# A nanobody against a helix-turn-helix protein

A tryptophan, set in a helix beside a leucine and a phenylalanine, marks this site on a helix-turn-helix domain-containing protein from the Terrabacteria group. Acidic side chains lie nearby.

Target sequence: MTGALATQVRRLSSDLSLSQEELAALVGTSARTVARWAAGEASPQRLARQRLLELFAVGERLKNVLKPEDANLWIFTPNRLLEYDTPAERIGKGQFRDVLALIEALAEGVVL

Starting nanobody: QVQLVESGGGLVQAGGSLRLSCAASGSISSINVMGWYRQAPGKQRELVATINHFGTTNYADSVKGRFTISRDNAKNTVYLQMNSLKPEDTAVYYCRHGVIEGGGVVEYWGQGTQVTVSS

This is the structural model for those sequences.
Amino acid sequence: MTGALATQVRRLSSDLSLSQEELAALVGTSARTVARWAAGEASPQRLARQRLLELFAVGERLKNVLKPEDANLWIFTPNRLLEYDTPAERIGKGQFRDVLALIEALAEGVVL
Amino acid sequence: QVQLVESGGGLVQAGGSLRLSCAASGSISSINVMGWYRQAPGKQRELVATINHFGTTNYADSVKGRFTISRDNAKNTVYLQMNSLKPEDTAVYYCRHGVIEGGGVVEYWGQGTQVTVSS
Repeated sequence: MTGALATQVRRLSSDLSLSQEELAALVGTSARTVARWAAGEASPQRLARQRLLELFAVGERLKNVLKPEDANLWIFTPNRLLEYDTPAERIGKGQFRDVLALIEALAEGVVL
Repeated sequence: QVQLVESGGGLVQAGGSLRLSCAASGSISSINVMGWYRQAPGKQRELVATINHFGTTNYADSVKGRFTISRDNAKNTVYLQMNSLKPEDTAVYYCRHGVIEGGGVVEYWGQGTQVTVSS
């Protein structure tokens, strides 16, 4: 269990070029806790696990559209179509669907 | 329009060091990712190192511990310090800036600078 989750956390970090501090911010935890997840030394509690599952879905979609460094840039940049929230902020507000819709638009070459 | 000007390439003996610089001209958003890619003859262009606007760095495995990327935001300049150079590092090195425009990423590339490492 912890080994499979640790692999997914490391993969997410690689696919989106996330530091442990950045991933911790997206999930609402500490960088030390993220490091322990990535090492297989701890498992997330229910709320953090839900946030990770949402981020895994975002990461899987976005990695097919943007290079890791560009994905990182995009996630943390204010976006006009999100009323200048960042995609990261929308994920933190539970508005994960808005972020996925934008990723679909990027995938189809629609610049908004 | 942004233009990227690379400098610092050249010929160096194995084990030596070089420092590449890439200055961006024109108006660019402070929210960006800067990086270096390289292309050896007959090979595809590959990532060497990147640094984002938070200062988070990423390196290709082949250069970790030997190369260091840094940026000077006041000068819109990215640097690549290359130490312990090997003949396998011989390539054209390209500077790249990624910037958000219109909700997507726009790429700017330099023309490249040759690095040749002799044995």

Every structure and binding outcome here is computed, and none has been measured. Residues are numbered sequentially along each chain, not by an antibody scheme. Each step is compared with the parent, the best design so far.

## 1. Position 54

Alanine in place of the binder's Phe54 is computed to be strongly unfavorable. In the parent, this CDR2 ring rests against the target's Phe76, while the variant has no reliable docked position. A methyl group probably cannot replace the buried surface of an aromatic pair.

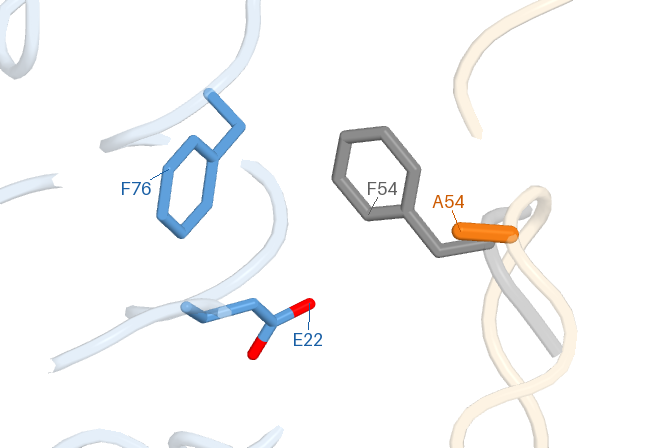
Alanine in place of Phe54, overlaid on the parent's pose near Glu22 and Phe76, with the old side chain gray, the new one orange and target residues blue. Here and below, any dashes link polar atoms that lie close in one sampled model; only those that persist from model to model count as bonds in the text.

## 2. Position 100

Valine in place of Ile100, in CDR3, comes out ahead in the prediction. Both side chains sit against the target's Leu73, Trp74 and Thr77, so the smaller one may simply fit this patch more comfortably. Elsewhere, the binder's Phe54 gains contact with target Glu22, its Val33 loses contact with target Glu69, and its Glu107 loses a salt bridge to target Lys67. This design becomes the parent.

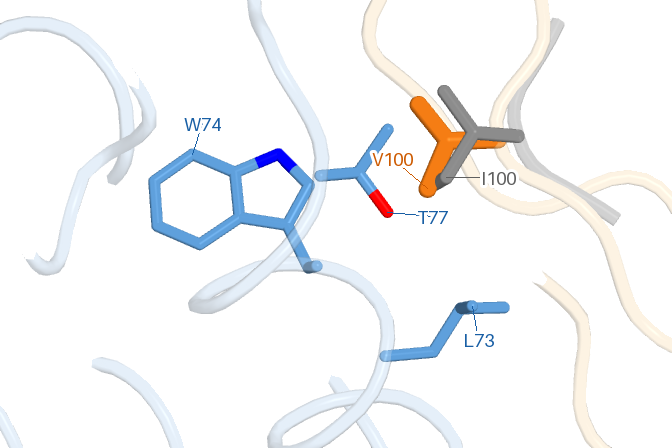
Valine in place of Ile100, with the target's Leu73, Trp74 and Thr77.

## 3. Positions 54, 98 and 102

Tryptophan in place of Phe54, methionine in place of Gly98 and alanine in place of Gly102 are together predicted to be very harmful. The parent's ring lies against target Glu22 and Phe76, and its two CDR3 glycines graze target Leu73 and Leu112, respectively. The variant does not settle convincingly on the target. All three swaps add bulk, but none can be singled out.

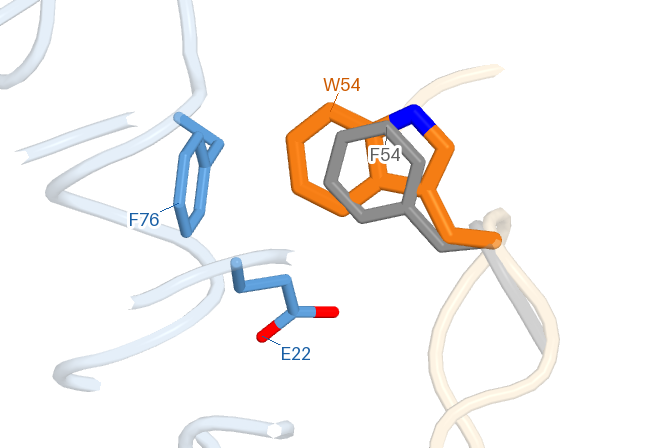
Tryptophan in place of Phe54, overlaid on the parent's pose beside the target's Glu22 and Phe76.

## 4. Position 53

With tryptophan in place of His53, the design falls far behind in the prediction. This CDR2 histidine only brushes the target's Phe76, yet replacing it leaves the binding mode uncertain. So light a contact does not explain the loss, though the larger ring might disturb the loop.

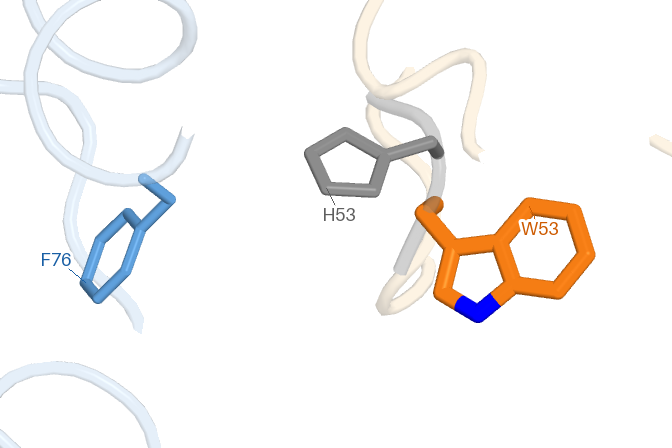
Tryptophan in place of His53, near the target's Phe76.

## 5. Positions 31 and 99

Proline in place of Ile31 and serine in place of Val99 are computed to be highly unfavorable as a pair. In the parent, Ile31 of CDR1 leans on target Thr77 and Pro78, and Val99 of CDR3 skims target Leu73. No dependable complex emerges for the variant, and the two effects cannot be separated.

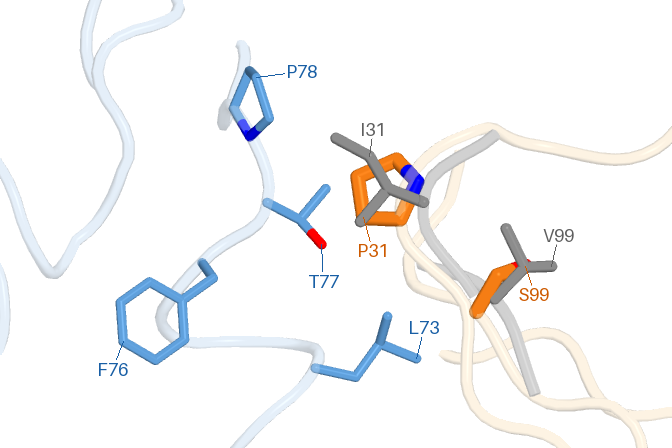
Proline in place of Ile31 and serine in place of Val99, overlaid on the parent's pose with the target's Leu73, Phe76, Thr77 and Pro78.

## 6. Positions 98 and 99

Alanine in place of Gly98, with serine in place of Val99, is predicted to be helpful. Both positions stay in faint contact with target Leu73, and the alanine also just reaches target Asp70. These small changes hardly explain the gain. Alanine may steady CDR3, but the credit belongs to the pair, and both swaps are carried forward.

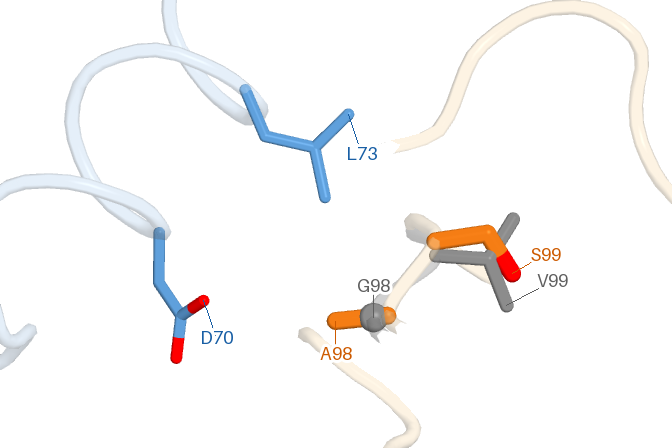
Alanine in place of Gly98 and serine in place of Val99, with the target's Asp70 and Leu73.

## 7. Position 99

Glycine in place of Ser99 comes out far behind in the prediction. The serine makes only marginal contact with target Leu73, but without it the nanobody has no well-defined placement. Glycine allows many more backbone conformations, so a looser CDR3 is a plausible cause.

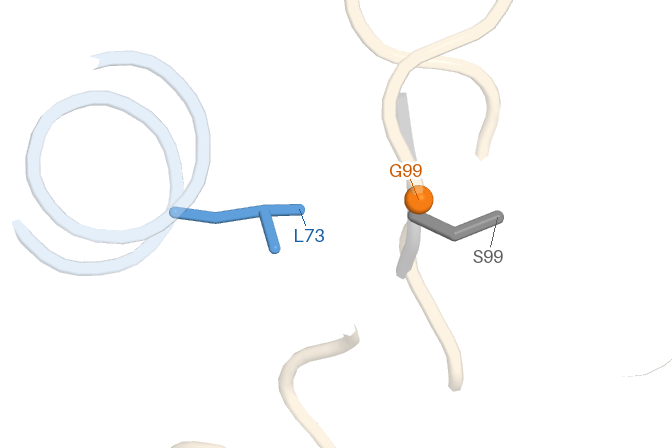
Glycine in place of Ser99, near the target's Leu73.

## 8. Positions 104 and 107

Leucine in place of Gly104 and serine in place of Glu107, both in CDR3, are predicted to be harmless, with no clear gain. The leucine grazes target Leu106 just as the glycine does, and neither residue at 107 holds a lasting contact. The parent stays as it is.

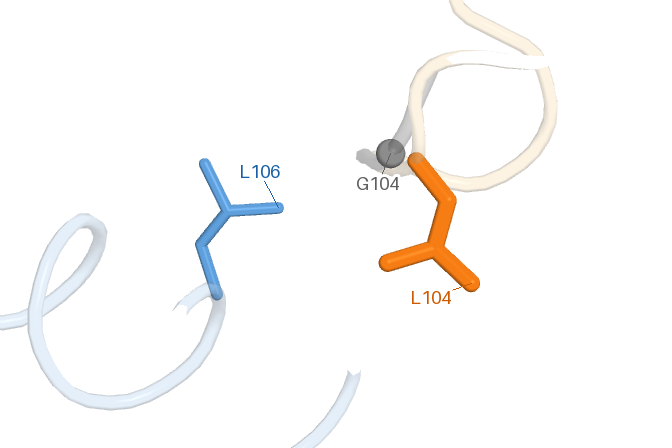
Leucine in place of Gly104, near the target's Leu106.

## 9. Positions 53 and 98

Lysine in place of His53, combined with glutamine in place of Ala98, is computed to be very unfavorable. The parent's histidine lies at the edge of target Phe76, and its alanine at the edge of target Asp70 and Leu73. The variant's docking is unreliable. Long polar side chains may fit poorly here, though either swap could be responsible.

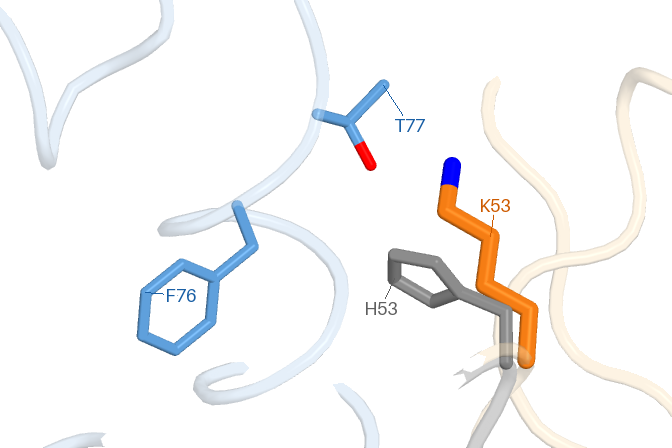
Lysine in place of His53, overlaid on the parent's pose with the target's Phe76 and Thr77.

## 10. Positions 54, 99 and 100

Methionine in place of Phe54, tryptophan in place of Ser99 and serine in place of Val100 come out behind in the prediction. Methionine keeps the contacts with target Glu22 and Phe76, and tryptophan still only skims target Leu73. The new serine, however, retains target Thr77 while losing Leu73 and Trp74.

The binder's Val33 also leaves target Leu73, its Val105 leaves target Leu66, and its Gly103 loses a backbone hydrogen bond to target Trp74. Reduced hydrophobic cover at position 100 is a likely contributor, although that swap is not isolated.

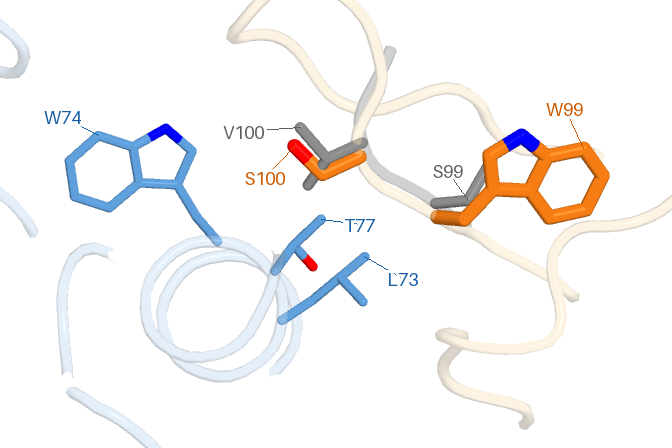
Serine in place of Val100 and tryptophan in place of Ser99, with the target's Leu73, Trp74 and Thr77.

## 11. Position 50

Asparagine in place of Thr50 is predicted to be severely harmful. Both versions of this CDR2 residue rest against target Glu69, so the contacts do not account for the drop. Threonine's branched shape, which suits a beta strand, may matter.

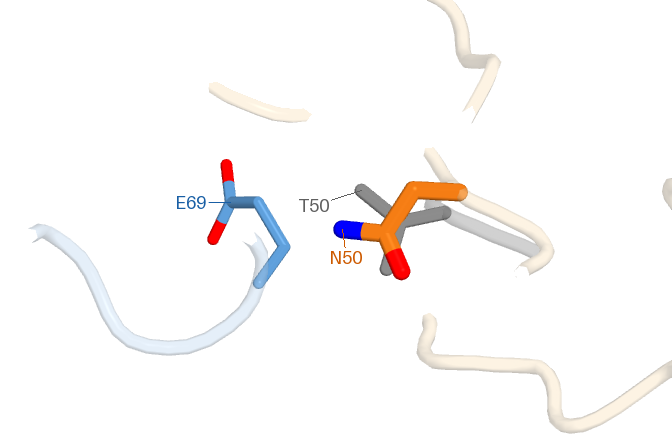
Asparagine in place of Thr50, beside the target's Glu69.

## 12. Positions 33, 102 and 103

Glutamine in place of Val33, tyrosine in place of Gly102 and valine in place of Gly103 are jointly computed to be unfavorable. In CDR1, the glutamine keeps target Leu73 and adds contact with Glu69, including a hydrogen bond to its backbone. In CDR3, the tyrosine trades light contact with target Val111 and Leu112 for Arg80. The valine preserves the backbone hydrogen bond to target Trp74 and reaches target Leu81 and Leu102.

Added contacts need not improve a design. Here they may be offset by loop strain or the burial of polar groups.

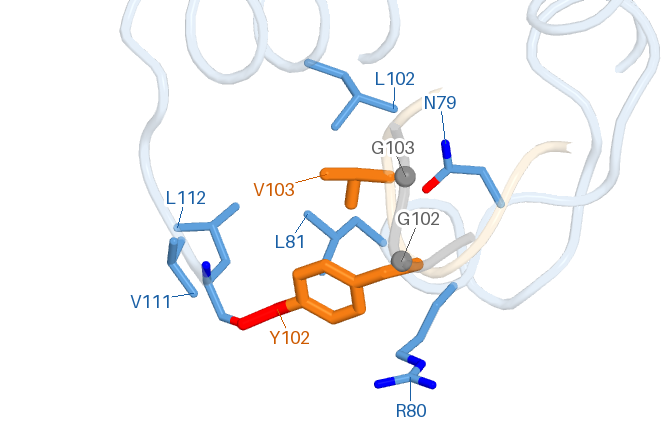
Valine in place of Gly103 and tyrosine in place of Gly102, with target residues including Arg80, Leu81, Leu102, Val111 and Leu112.

## 13. Positions 54, 102 and 107

Tyrosine in place of Phe54, proline in place of Gly102 and tyrosine in place of Glu107 put the design far behind in the prediction. In the parent, Phe54 meets target Glu22 and Phe76, Gly102 brushes target Val111 and Leu112, and Glu107 has no stable partner. The variant finds no trustworthy position, and the cause cannot be assigned to one swap.

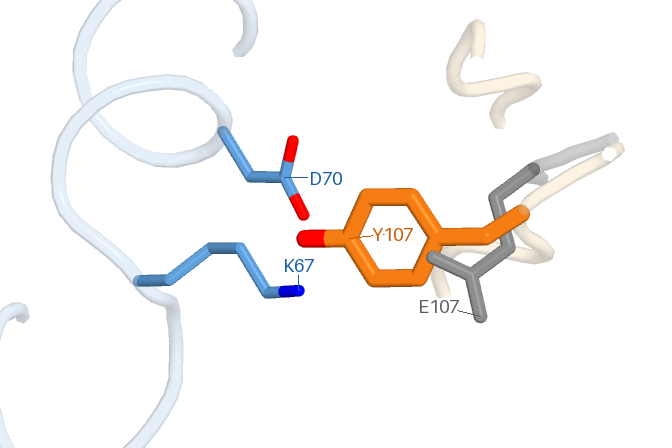
Tyrosine in place of Glu107, overlaid on the parent's pose near the target's Lys67 and Asp70.

## 14. Positions 31, 104 and 107

Proline in place of Ile31, leucine in place of Gly104 and serine in place of Glu107 are computed to be favorable. The proline keeps target Thr77 and adds Leu73, which the binder's Val33 largely gives up. The leucine now settles against target Val111, while the serine has no regular partner. The binder's Arg96 also no longer sits near the like charge of target Lys67.

The swaps at 104 and 107 make little difference to this same parent in step 8, so proline appears to tip the balance. It also features in the unfavorable pair of step 5, which suggests its value depends on the surrounding sequence. All three swaps enter the parent.

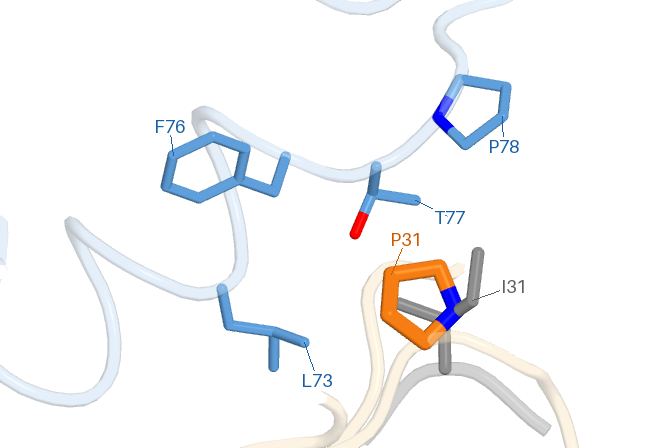
Proline in place of Ile31, with the target's Leu73, Phe76, Thr77 and Pro78.

## 15. Position 33

Glutamate in place of Val33 is predicted to be harmful. The valine lightly touches target Glu69 and Leu73, whereas the glutamate presses against Glu69 and brings its negative charge close to target Asp70. Repulsion probably outweighs a new contact between the binder's Leu47 and target Glu69.

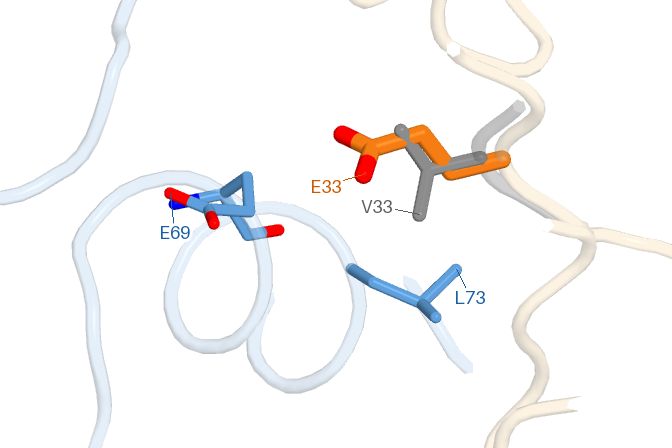
Glutamate in place of Val33, with the target's Glu69 and Leu73.

## 16. Position 52

Glutamine in place of Asn52, in CDR2, comes out behind in the prediction. Asparagine hydrogen-bonds to target Glu22 and Asn72. Glutamine bonds instead to the backbone of target Glu69 and merely rests against Asn72.

The binder's Val33 regains target Leu73, but its Phe54 loses target Phe76, its Thr56 loses target Ser19, and its Arg96 again nears target Lys67. One extra methylene seems enough to shift the interface.

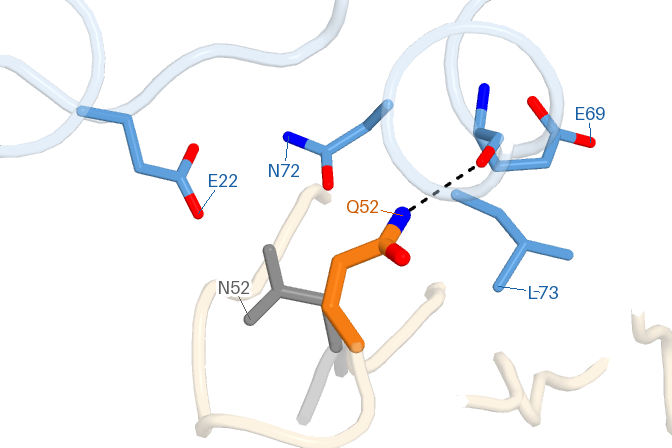
Glutamine in place of Asn52, with the target's Glu22, Glu69, Asn72 and Leu73.

## What this target wants

The best design overall comes from step 14 and differs from the start by Pro31, Ala98, Ser99, Val100, Leu104 and Ser107. It comes out far ahead of the start in the prediction, with a confidently modelled interface.

Final nanobody: QVQLVESGGGLVQAGGSLRLSCAASGSISSPNVMGWYRQAPGKQRELVATINHFGTTNYADSVKGRFTISRDNAKNTVYLQMNSLKPEDTAVYYCRHASVEGGLVVSYWGQGTQVTVSS

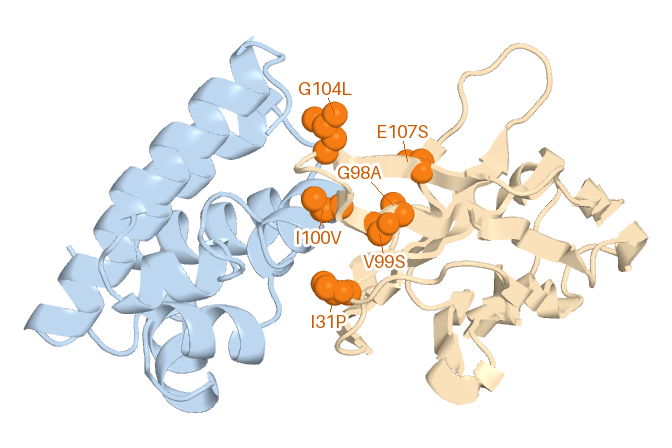
The final complex, with the target pale blue, the binder pale orange and side chains that differ from the start as orange spheres.

The predictions favor compact nonpolar side chains over the target's Leu73 and Thr77: valine at binder position 100, which also meets target Trp74, and, in this background, proline at 31. They favor phenylalanine at 54 against target Phe76. The binder's Leu104 covers target Val111, its Val105 covers target Leu66 and Asp70, and its backbone at 103 bonds to target Trp74.

For the acidic side chains, the predictions favor well-placed polar partners. The binder's Asn52 and Thr56 bond to target Glu22, its Tyr37 and Thr50 engage target Glu69, and its Arg96 forms a salt bridge with target Asp70.

They disfavor negative charge at binder position 33, asparagine at 50, glutamine at 52, tryptophan at 53, alanine at 54 and glycine at 99. Every design that replaces Gly102 also falls behind in the prediction, though always with other swaps present.